Substitutions in a nanobody designed against a Helicobacter Bro-N domain-containing protein

Target, a Bro-N domain-containing protein from Helicobacter (possibly one domain of it): MQLQVFNHKDLGQVRVIGDNENPLFCLRDICEVLEIGNVSDVKNAINREFEGGVDLIYPIQDSLGRTQQATFITEPQLYFVLMRSDKPKAKPFRQWVVNEVLPSC

Starting nanobody, numbered sequentially like the target: QVQLVESGGGLVQAGGSLRLSCGASGTISDFFIIGWYRQASGKQRELVASILPFDRTHYADSVKGRFTISRDNAKNTVYLQMNSLKPEDTAVYYCKALEYRDGEFYSYWGQGTQVTVSS

Predicted complex (target, then binder):
């Protein structure tokens, strides 16, 4: 799978793999945009509502070329996280994903 | 409390088609995610198809290209059009909805409709 990196001046960076039909989003990047410190709580919430849960782990390269294992979530799981969030950036981030990120995949 | 009722199941020969319907007592435009799941005898329940906001759709690899999920807001109904059916599609099909209301998520399941595909 090819890694694509999307940058927004106000929201930050989101790493995406897959394609427009089946995009996968780096969970850590989502949590950083939303300023969520407890990634485990997000995983638990997803696991309660989605069959199969959060189990997509893919190797990615960091800025130093080191291989890191990163958790990826599906588009339905992303929307679930964004809609349940009370963070101010959740709505503009969802709009950015729908209007710019997904069409560019 | 929202109630979901599936219909349209039945017996069909391989290669045939069926359309499942999921009628809701609430307004389907208020549902965040509506999905079809299936459970074959002796197997775990699996997601088949889902429809998200902005009419984004997702399909399991096993049904992609053969099944189509859609909704009709005027009839308050979600459909699963199943074409080129195979014996391995035999299962009870369930409708599930995830509603976002007043800052909270609520899950609803239908009772299921049997689909049997004979060879």
């Amino acid at each position: 799978m090819q890694l694509q990196v999307f940058n927004h001046k106000d929201l930050g960076q989101v790493r995406v793999i897959g394609d427009n039909e089946n995009p996968l989003f780096c969970l850590r990047d989502i949590c950083e945009v939303l300023e969520i410190g407890n990634v485990s709580d997000v995983k638990n919430a997803i696991n309660r509502e989605f069959e199969g849960g959060v189990d997509l782990i893919y190797p990615i390269q960091d800025s130093l070329g080191r291989t890191q294992q990163a958790t990826f979530i599906t588009e339905p799981q992303l929307y679930f996280v964004l809609m349940r969030s009370d963070k101010p950036k959740a709505k503009p981030f969802r709009q950015w994903v729908v209007n710019e990120v997904l069409p560019s995949c | 409390q929202v109630q979901l009722v599936e219909s349209g199941g039945g017996l069909v020969q391989a290669g045939g088609s069926l359309r499942l319907s999921c009628g809701a007592s609430g307004t389907i435009s208020d549902f965040f995610i509506i999905g079809w799941y299936r459970q074959a005898s002796g197997k775990q329940r699996e997601l088949v198809a889902s429809i998200l906001p902005f009419d984004r759709t997702h399909y399991a690899d096993s049904v992609k290209g053969r099944f189509t999920i859609s909704r009709d807001n005027a009839k308050n109904t979600v459909y699963l059009q199943m074409n080129s059916l195979k014996p391995e599609d035999t299962a009870v099909y369930y409708c599930k909805a995830l509603e976002y209301r007043d800052g909270e998520f609520y899950s609803y399941w239908g009772q299921g409709t049997q689909v049997t595909v004979s060879s």

All structures, and all effects of substitutions on binding, are computed rather than measured.

(1) The mutant combining Leu52 to Arg and Phe54 to Tyr, both in CDR2, should bind about as well as the starting nanobody, which remains the reference. Arg52 gains a salt bridge to target Glu75 but gives up the leucine's packing on target Tyr79, changes that may offset each other. Tyr54 rests on target Val98 as the phenylalanine does.

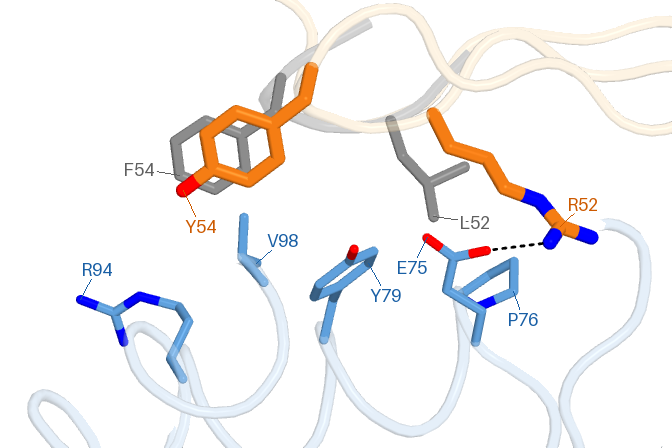
Leu52 to Arg and Phe54 to Tyr, with old side chains in gray, new ones in orange, and target Glu75, Pro76, Tyr79 and Val98 in blue. Throughout, dashed lines are the polar contacts of just the one model drawn; the discussion ignores those that don't recur across predictions.

(2) The predicted consequence of Phe105 to His, in CDR3, is a large gain in complex formation. Phenylalanine packs against target Phe80, Met83 and Arg84, whereas the smaller, more polar histidine keeps only Arg84. The pose shifts: binder Phe32 leaves target Tyr79, Phe80 and Met83, and binder Phe31 settles against target Leu82, Met83 and Arg94. The gain probably owes more to this reseating of CDR1 than to the histidine's own contact. This mutant becomes the reference.

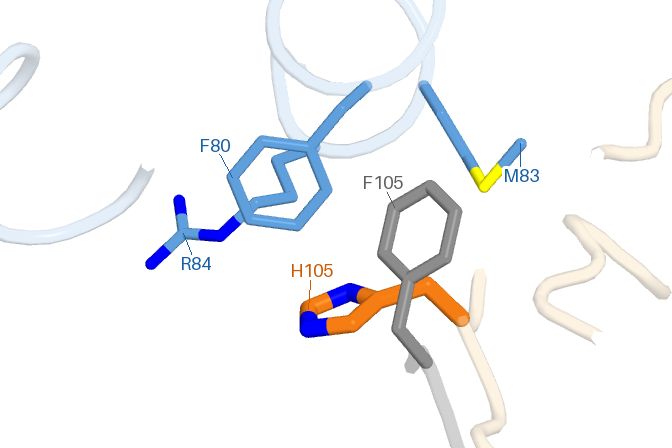
Phe105 to His beside target Phe80, Met83 and Arg84.

(3) The binder bearing Thr57 to Arg, in CDR2, is expected to stick to the target about as well as the reference. Either side chain only grazes target Glu21, so the added charge finds no salt bridge. Binder Leu47 gains contact with target Pro76 without evident benefit, and the substitution is not kept.

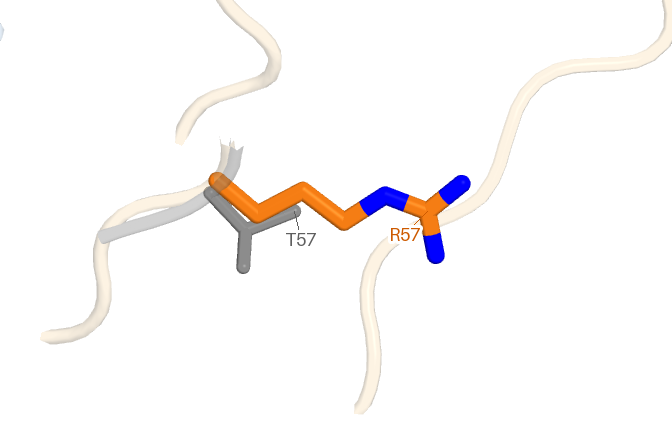
Thr57 to Arg, with no target residue close enough to be drawn.

(4) The mutant with Arg56 to Gln in CDR2 and Leu98 to Phe in CDR3 should bind far less avidly than the reference. Arg56 hydrogen-bonds to target Asn20, forms a salt bridge with target Glu75 and lies against target Leu102, while Leu98 contacts target Glu49 and Met83. The mutant cannot be placed on the target with confidence. Lost charge at 56, added bulk at 98, or both could be responsible.

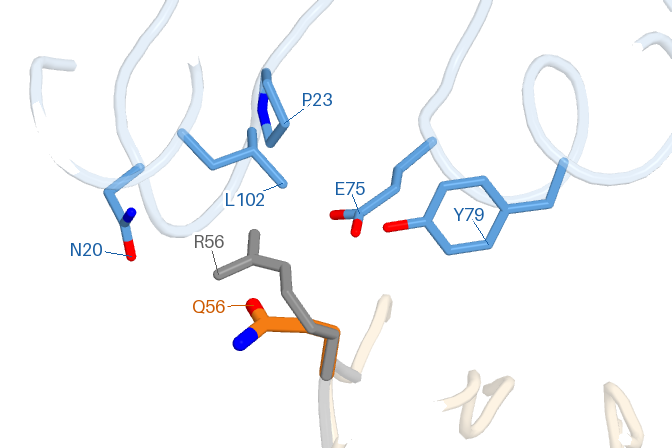
Arg56 to Gln, laid onto the reference pose near target Asn20, Glu75 and Leu102.

(5) For His58 to Tyr in CDR2 with Ser107 to Thr in CDR3, the computed result is a gain in binding. Tyrosine keeps the histidine's contact with target Pro76, and its larger ring also reaches target Thr74. Thr107 hydrogen-bonds to target Glu49, which the serine hardly reaches. Binder Ile33 and Leu47 also gain packing on target Pro76, and binder Tyr37 on target Phe50. Neither substitution can be credited alone, and both enter the reference.

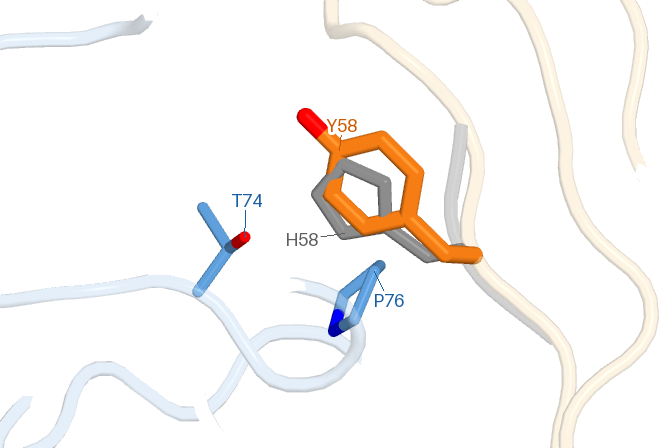
His58 to Tyr beside target Thr74 and Pro76.

(6) The binder bearing Ser50 to Arg, in CDR2, is predicted to stick far worse than the reference. The small serine just brushes target Pro76, and with arginine no reliable complex emerges. A long, charged side chain probably lacks room where several binder residues close around this proline.

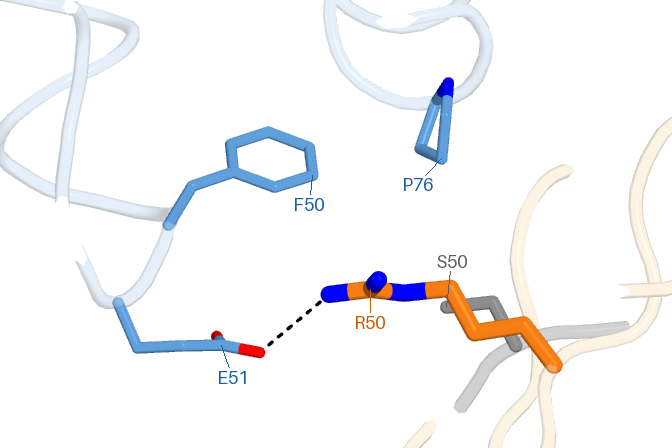
Ser50 to Arg with target Phe50, Glu51 and Pro76.

(7) The mutant with Phe31 to Met in CDR1 and Leu52 to Val in CDR2 should bind much less avidly than the reference. Phe31 nestles among target Tyr79, Leu82, Met83 and Arg94, and Leu52 spans target Glu75, Pro76 and Tyr79. Both replacements are hydrophobic, yet the mutant has no dependable pose, suggesting that shape or reach matters at one or both sites.

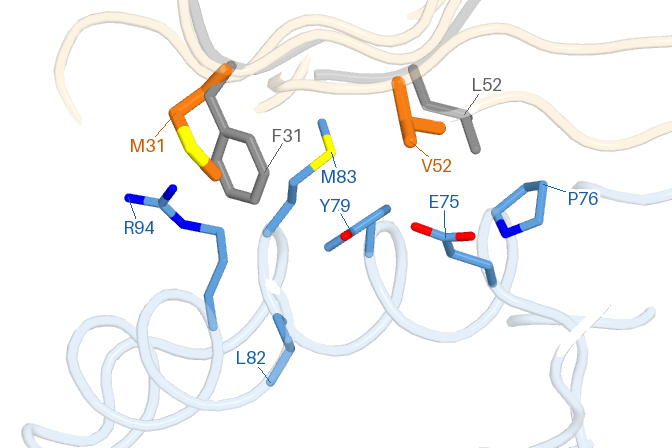
Phe31 to Met and Leu52 to Val with target Glu75, Pro76, Tyr79, Leu82, Met83 and Arg94.

(8) The modelled effect of Ser50 to Thr with Tyr59 to Lys, both in CDR2, is a loss of binding. Before and after, binder position 50 makes only glancing contact with target Pro76, as does position 59 with target Asn22. The contacts do not explain the loss.

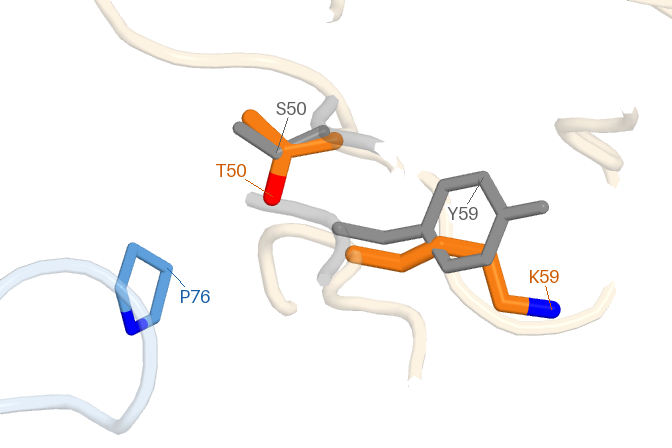
Ser50 to Thr and Tyr59 to Lys with target Pro76.

(9) The binder bearing Pro53 to Asn and Phe54 to Leu is expected to hold the target far more weakly than the reference does. In the reference, these CDR2 neighbours lie on target Tyr79 and Val98, respectively, but the mutant's placement is uncertain. Removing proline may loosen the loop, and leucine may cover the valine less well than an aromatic ring.

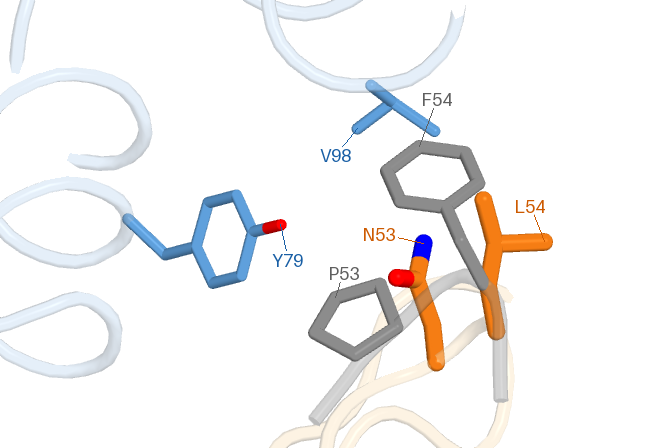
Pro53 to Asn and Phe54 to Leu, laid onto the reference pose beside target Tyr79 and Val98.

(10) The His105 to Phe mutant, which restores the starting residue, should bind far less avidly than the reference. The histidine by now touches target Met83 and Arg84, and phenylalanine adds target Phe80. However, binder Phe31 loses target Met83 and Arg94, while binder Phe32 returns to target Tyr79 and Met83. In this sequence background, the extra local packing appears to come at the cost of the better CDR1 arrangement.

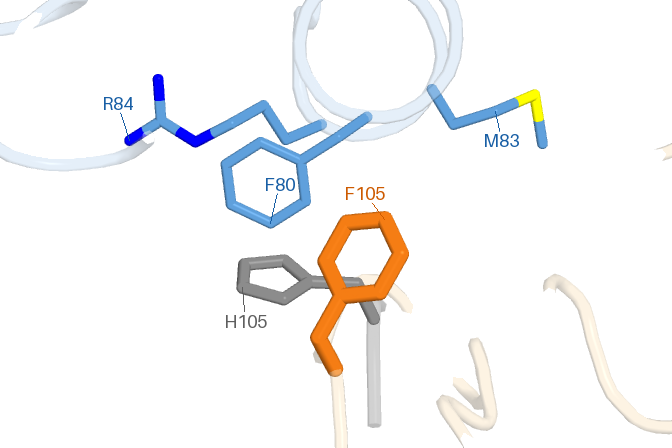
His105 to Phe beside target Phe80, Met83 and Arg84.

(11) For Phe54 to Leu with Tyr58 to Asn, the predicted consequence is a large loss in complex formation. The pair removes two CDR2 rings, one on target Val98 and the other across target Thr74 and Pro76, and no trustworthy pose results. The smaller replacements probably cannot cover these largely nonpolar surfaces, though their separate effects are unknown.

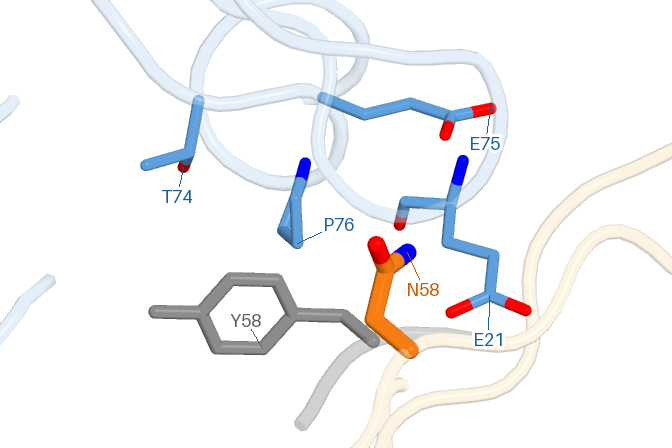
Tyr58 to Asn with target Glu21, Thr74, Glu75 and Pro76.

(12) The binder bearing Arg56 to Ala and Leu98 to Pro is predicted to stick much worse than the reference. Alanine cannot reproduce the arginine's bonds to target Asn20 and Glu75. Proline replaces a leucine lying against target Glu49, Phe80 and Met83, and may also distort the CDR3 backbone. Either could explain why no convincing complex is found.

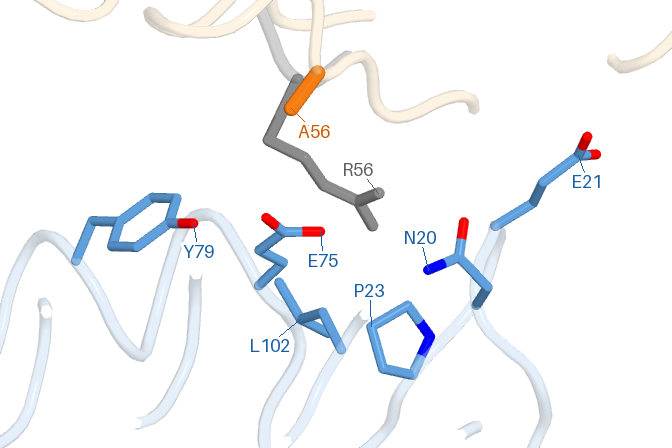
Arg56 to Ala, laid onto the reference pose near target Asn20, Glu75 and Leu102.

(13) The Lys96 to Asn mutant should bind less avidly than the reference. At the base of CDR3, the lysine forms a salt bridge with target Glu49 and a hydrogen bond to its backbone. The shorter, neutral asparagine makes no lasting contact, and binder Tyr37 also loses target Phe50. This site seems to call for both length and positive charge.

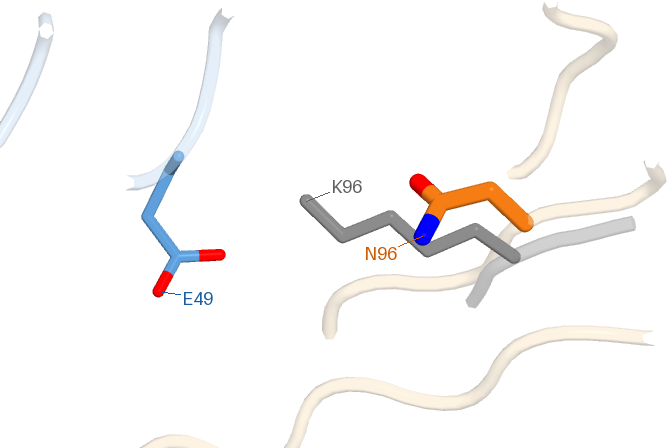
Lys96 to Asn with target Glu49.

(14) The computed effect of Phe54 to Ile with Leu98 to Gln is a large loss of binding. Isoleucine puts a branched side chain in place of the ring on target Val98, and glutamine brings a polar amide to the site facing target Phe80 and Met83. Either may spoil nonpolar packing, but the pose is too uncertain to show new contacts.

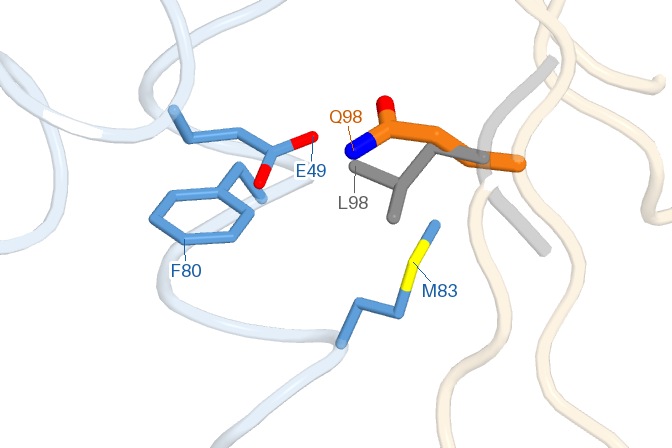
Leu98 to Gln, laid onto the reference pose beside target Glu49, Phe80 and Met83.

(15) The binder bearing Pro53 to Thr and Tyr58 to Phe is expected to adhere far less well than the reference. Threonine only skims target Tyr79, on which the proline rests. Phe58 keeps target Pro76 but, lacking the hydroxyl, no longer meets target Thr74. Binder Phe31 again loses target Met83 and Arg94, so the cost of these CDR2 changes may extend to CDR1.

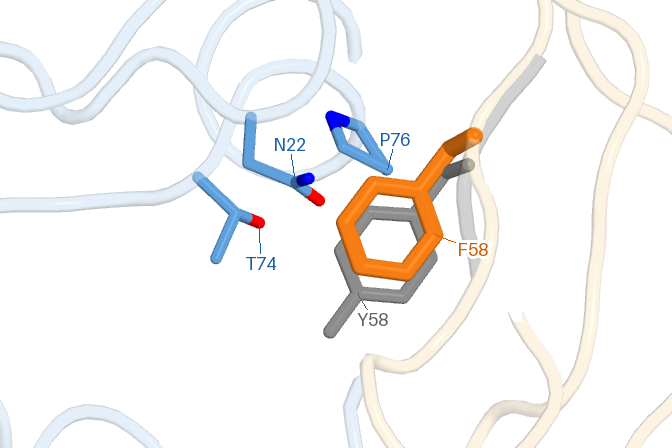
Tyr58 to Phe with target Asn22, Thr74 and Pro76.

(16) The mutant with Phe31 to Leu and Pro53 to Leu should bind much less avidly than the reference. Leu31 has no stable contact, forfeiting the ring's packing on target Tyr79, Leu82, Met83 and Arg94. Leu53 keeps target Tyr79 and adds target Met83, which apparently cannot make up for the missing ring, the loss of proline's rigidity, or both.

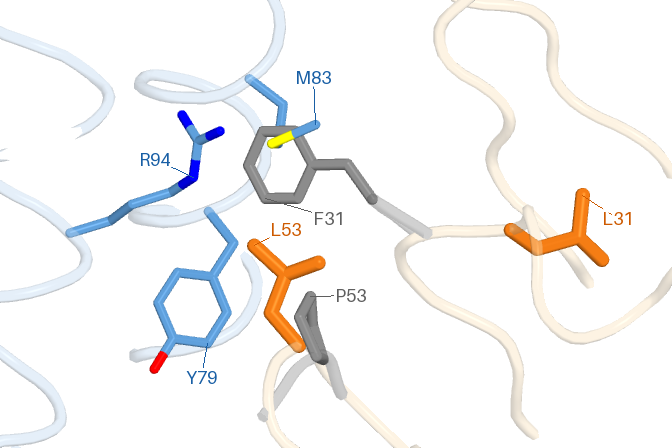
Phe31 to Leu and Pro53 to Leu near target Tyr79, Met83 and Arg94, with the reference binder laid onto the mutant's pose.

(17) The predicted consequence of Tyr100 to Lys with His105 to Phe, both in CDR3, is a gain in complex formation. Lys100 keeps the tyrosine's packing on target Met83 and adds hydrogen bonds to the backbone of target Met83 and Ser85, whose carbonyls suit an amino group. Phe105 trades target Arg84 for Phe80 while retaining Met83. Binder Leu98 loses target Phe80 and Met83, but binder Phe31 keeps all its partners. Only Lys100 distinguishes this sequence from mutant 10, so the lysine accounts for the reversal, perhaps by anchoring CDR3 so that Phe105 fits without displacing CDR1. Both substitutions are kept.

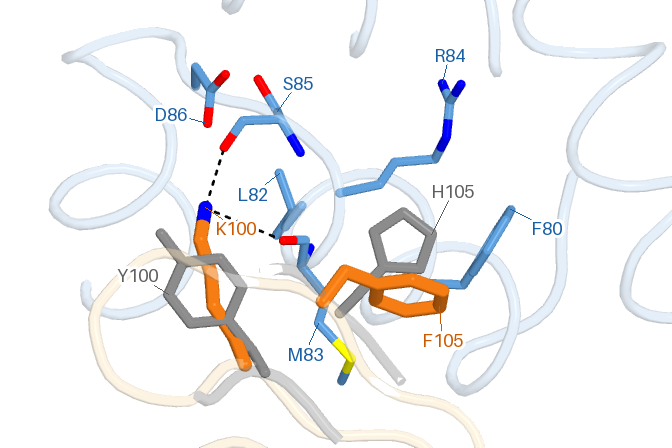
Tyr100 to Lys and His105 to Phe with target Phe80, Met83, Arg84 and Ser85.

Mutant 17 is the best design overall, with a confidently modelled interface and far better predicted binding than the starting nanobody. It carries His58 to Tyr, Tyr100 to Lys and Ser107 to Thr, with position 105 back at its original phenylalanine.

Final sequence: QVQLVESGGGLVQAGGSLRLSCGASGTISDFFIIGWYRQASGKQRELVASILPFDRTYYADSVKGRFTISRDNAKNTVYLQMNSLKPEDTAVYYCKALEKRDGEFYTYWGQGTQVTVSS

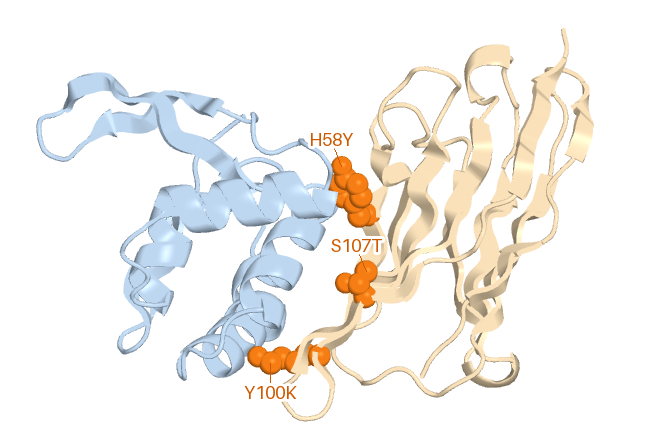
The final complex, with the target in pale blue, the binder in pale orange and the side chains that differ from the start as orange spheres.

The predictions favor a binder that covers the target's helical surface from Pro76 to Met83, and nearby Val98, with well-fitted hydrophobic side chains. In CDR1, Ile33 lies along this surface and the Phe31 ring sits among target Tyr79, Leu82, Met83 and Arg94. In CDR2, the favored set is Leu52 and Pro53 on target Tyr79, an aromatic residue at 54 on target Val98, and Tyr58 across target Thr74 and Pro76. Most of these preferences rest on paired substitutions and are individually less certain.

Around this patch, the predictions favor long, positively charged side chains with specific partners: binder Arg56 for target Asn20 and Glu75, Lys96 for target Glu49, and Lys100 for the target backbone at Met83 and Ser85. Binder position 105 depends on position 100. Histidine is preferred alongside Tyr100, whereas phenylalanine does well alongside Lys100, with which histidine is untested.

The predictions disfavor arginine at binder position 50, a short neutral residue at 96, and the tested pairs that replace Phe31, Pro53, Arg56 or Leu98 or make position 54 aliphatic. They also weigh against any added contact that comes at the price of pulling binder Phe31 away from target Met83 and Arg94.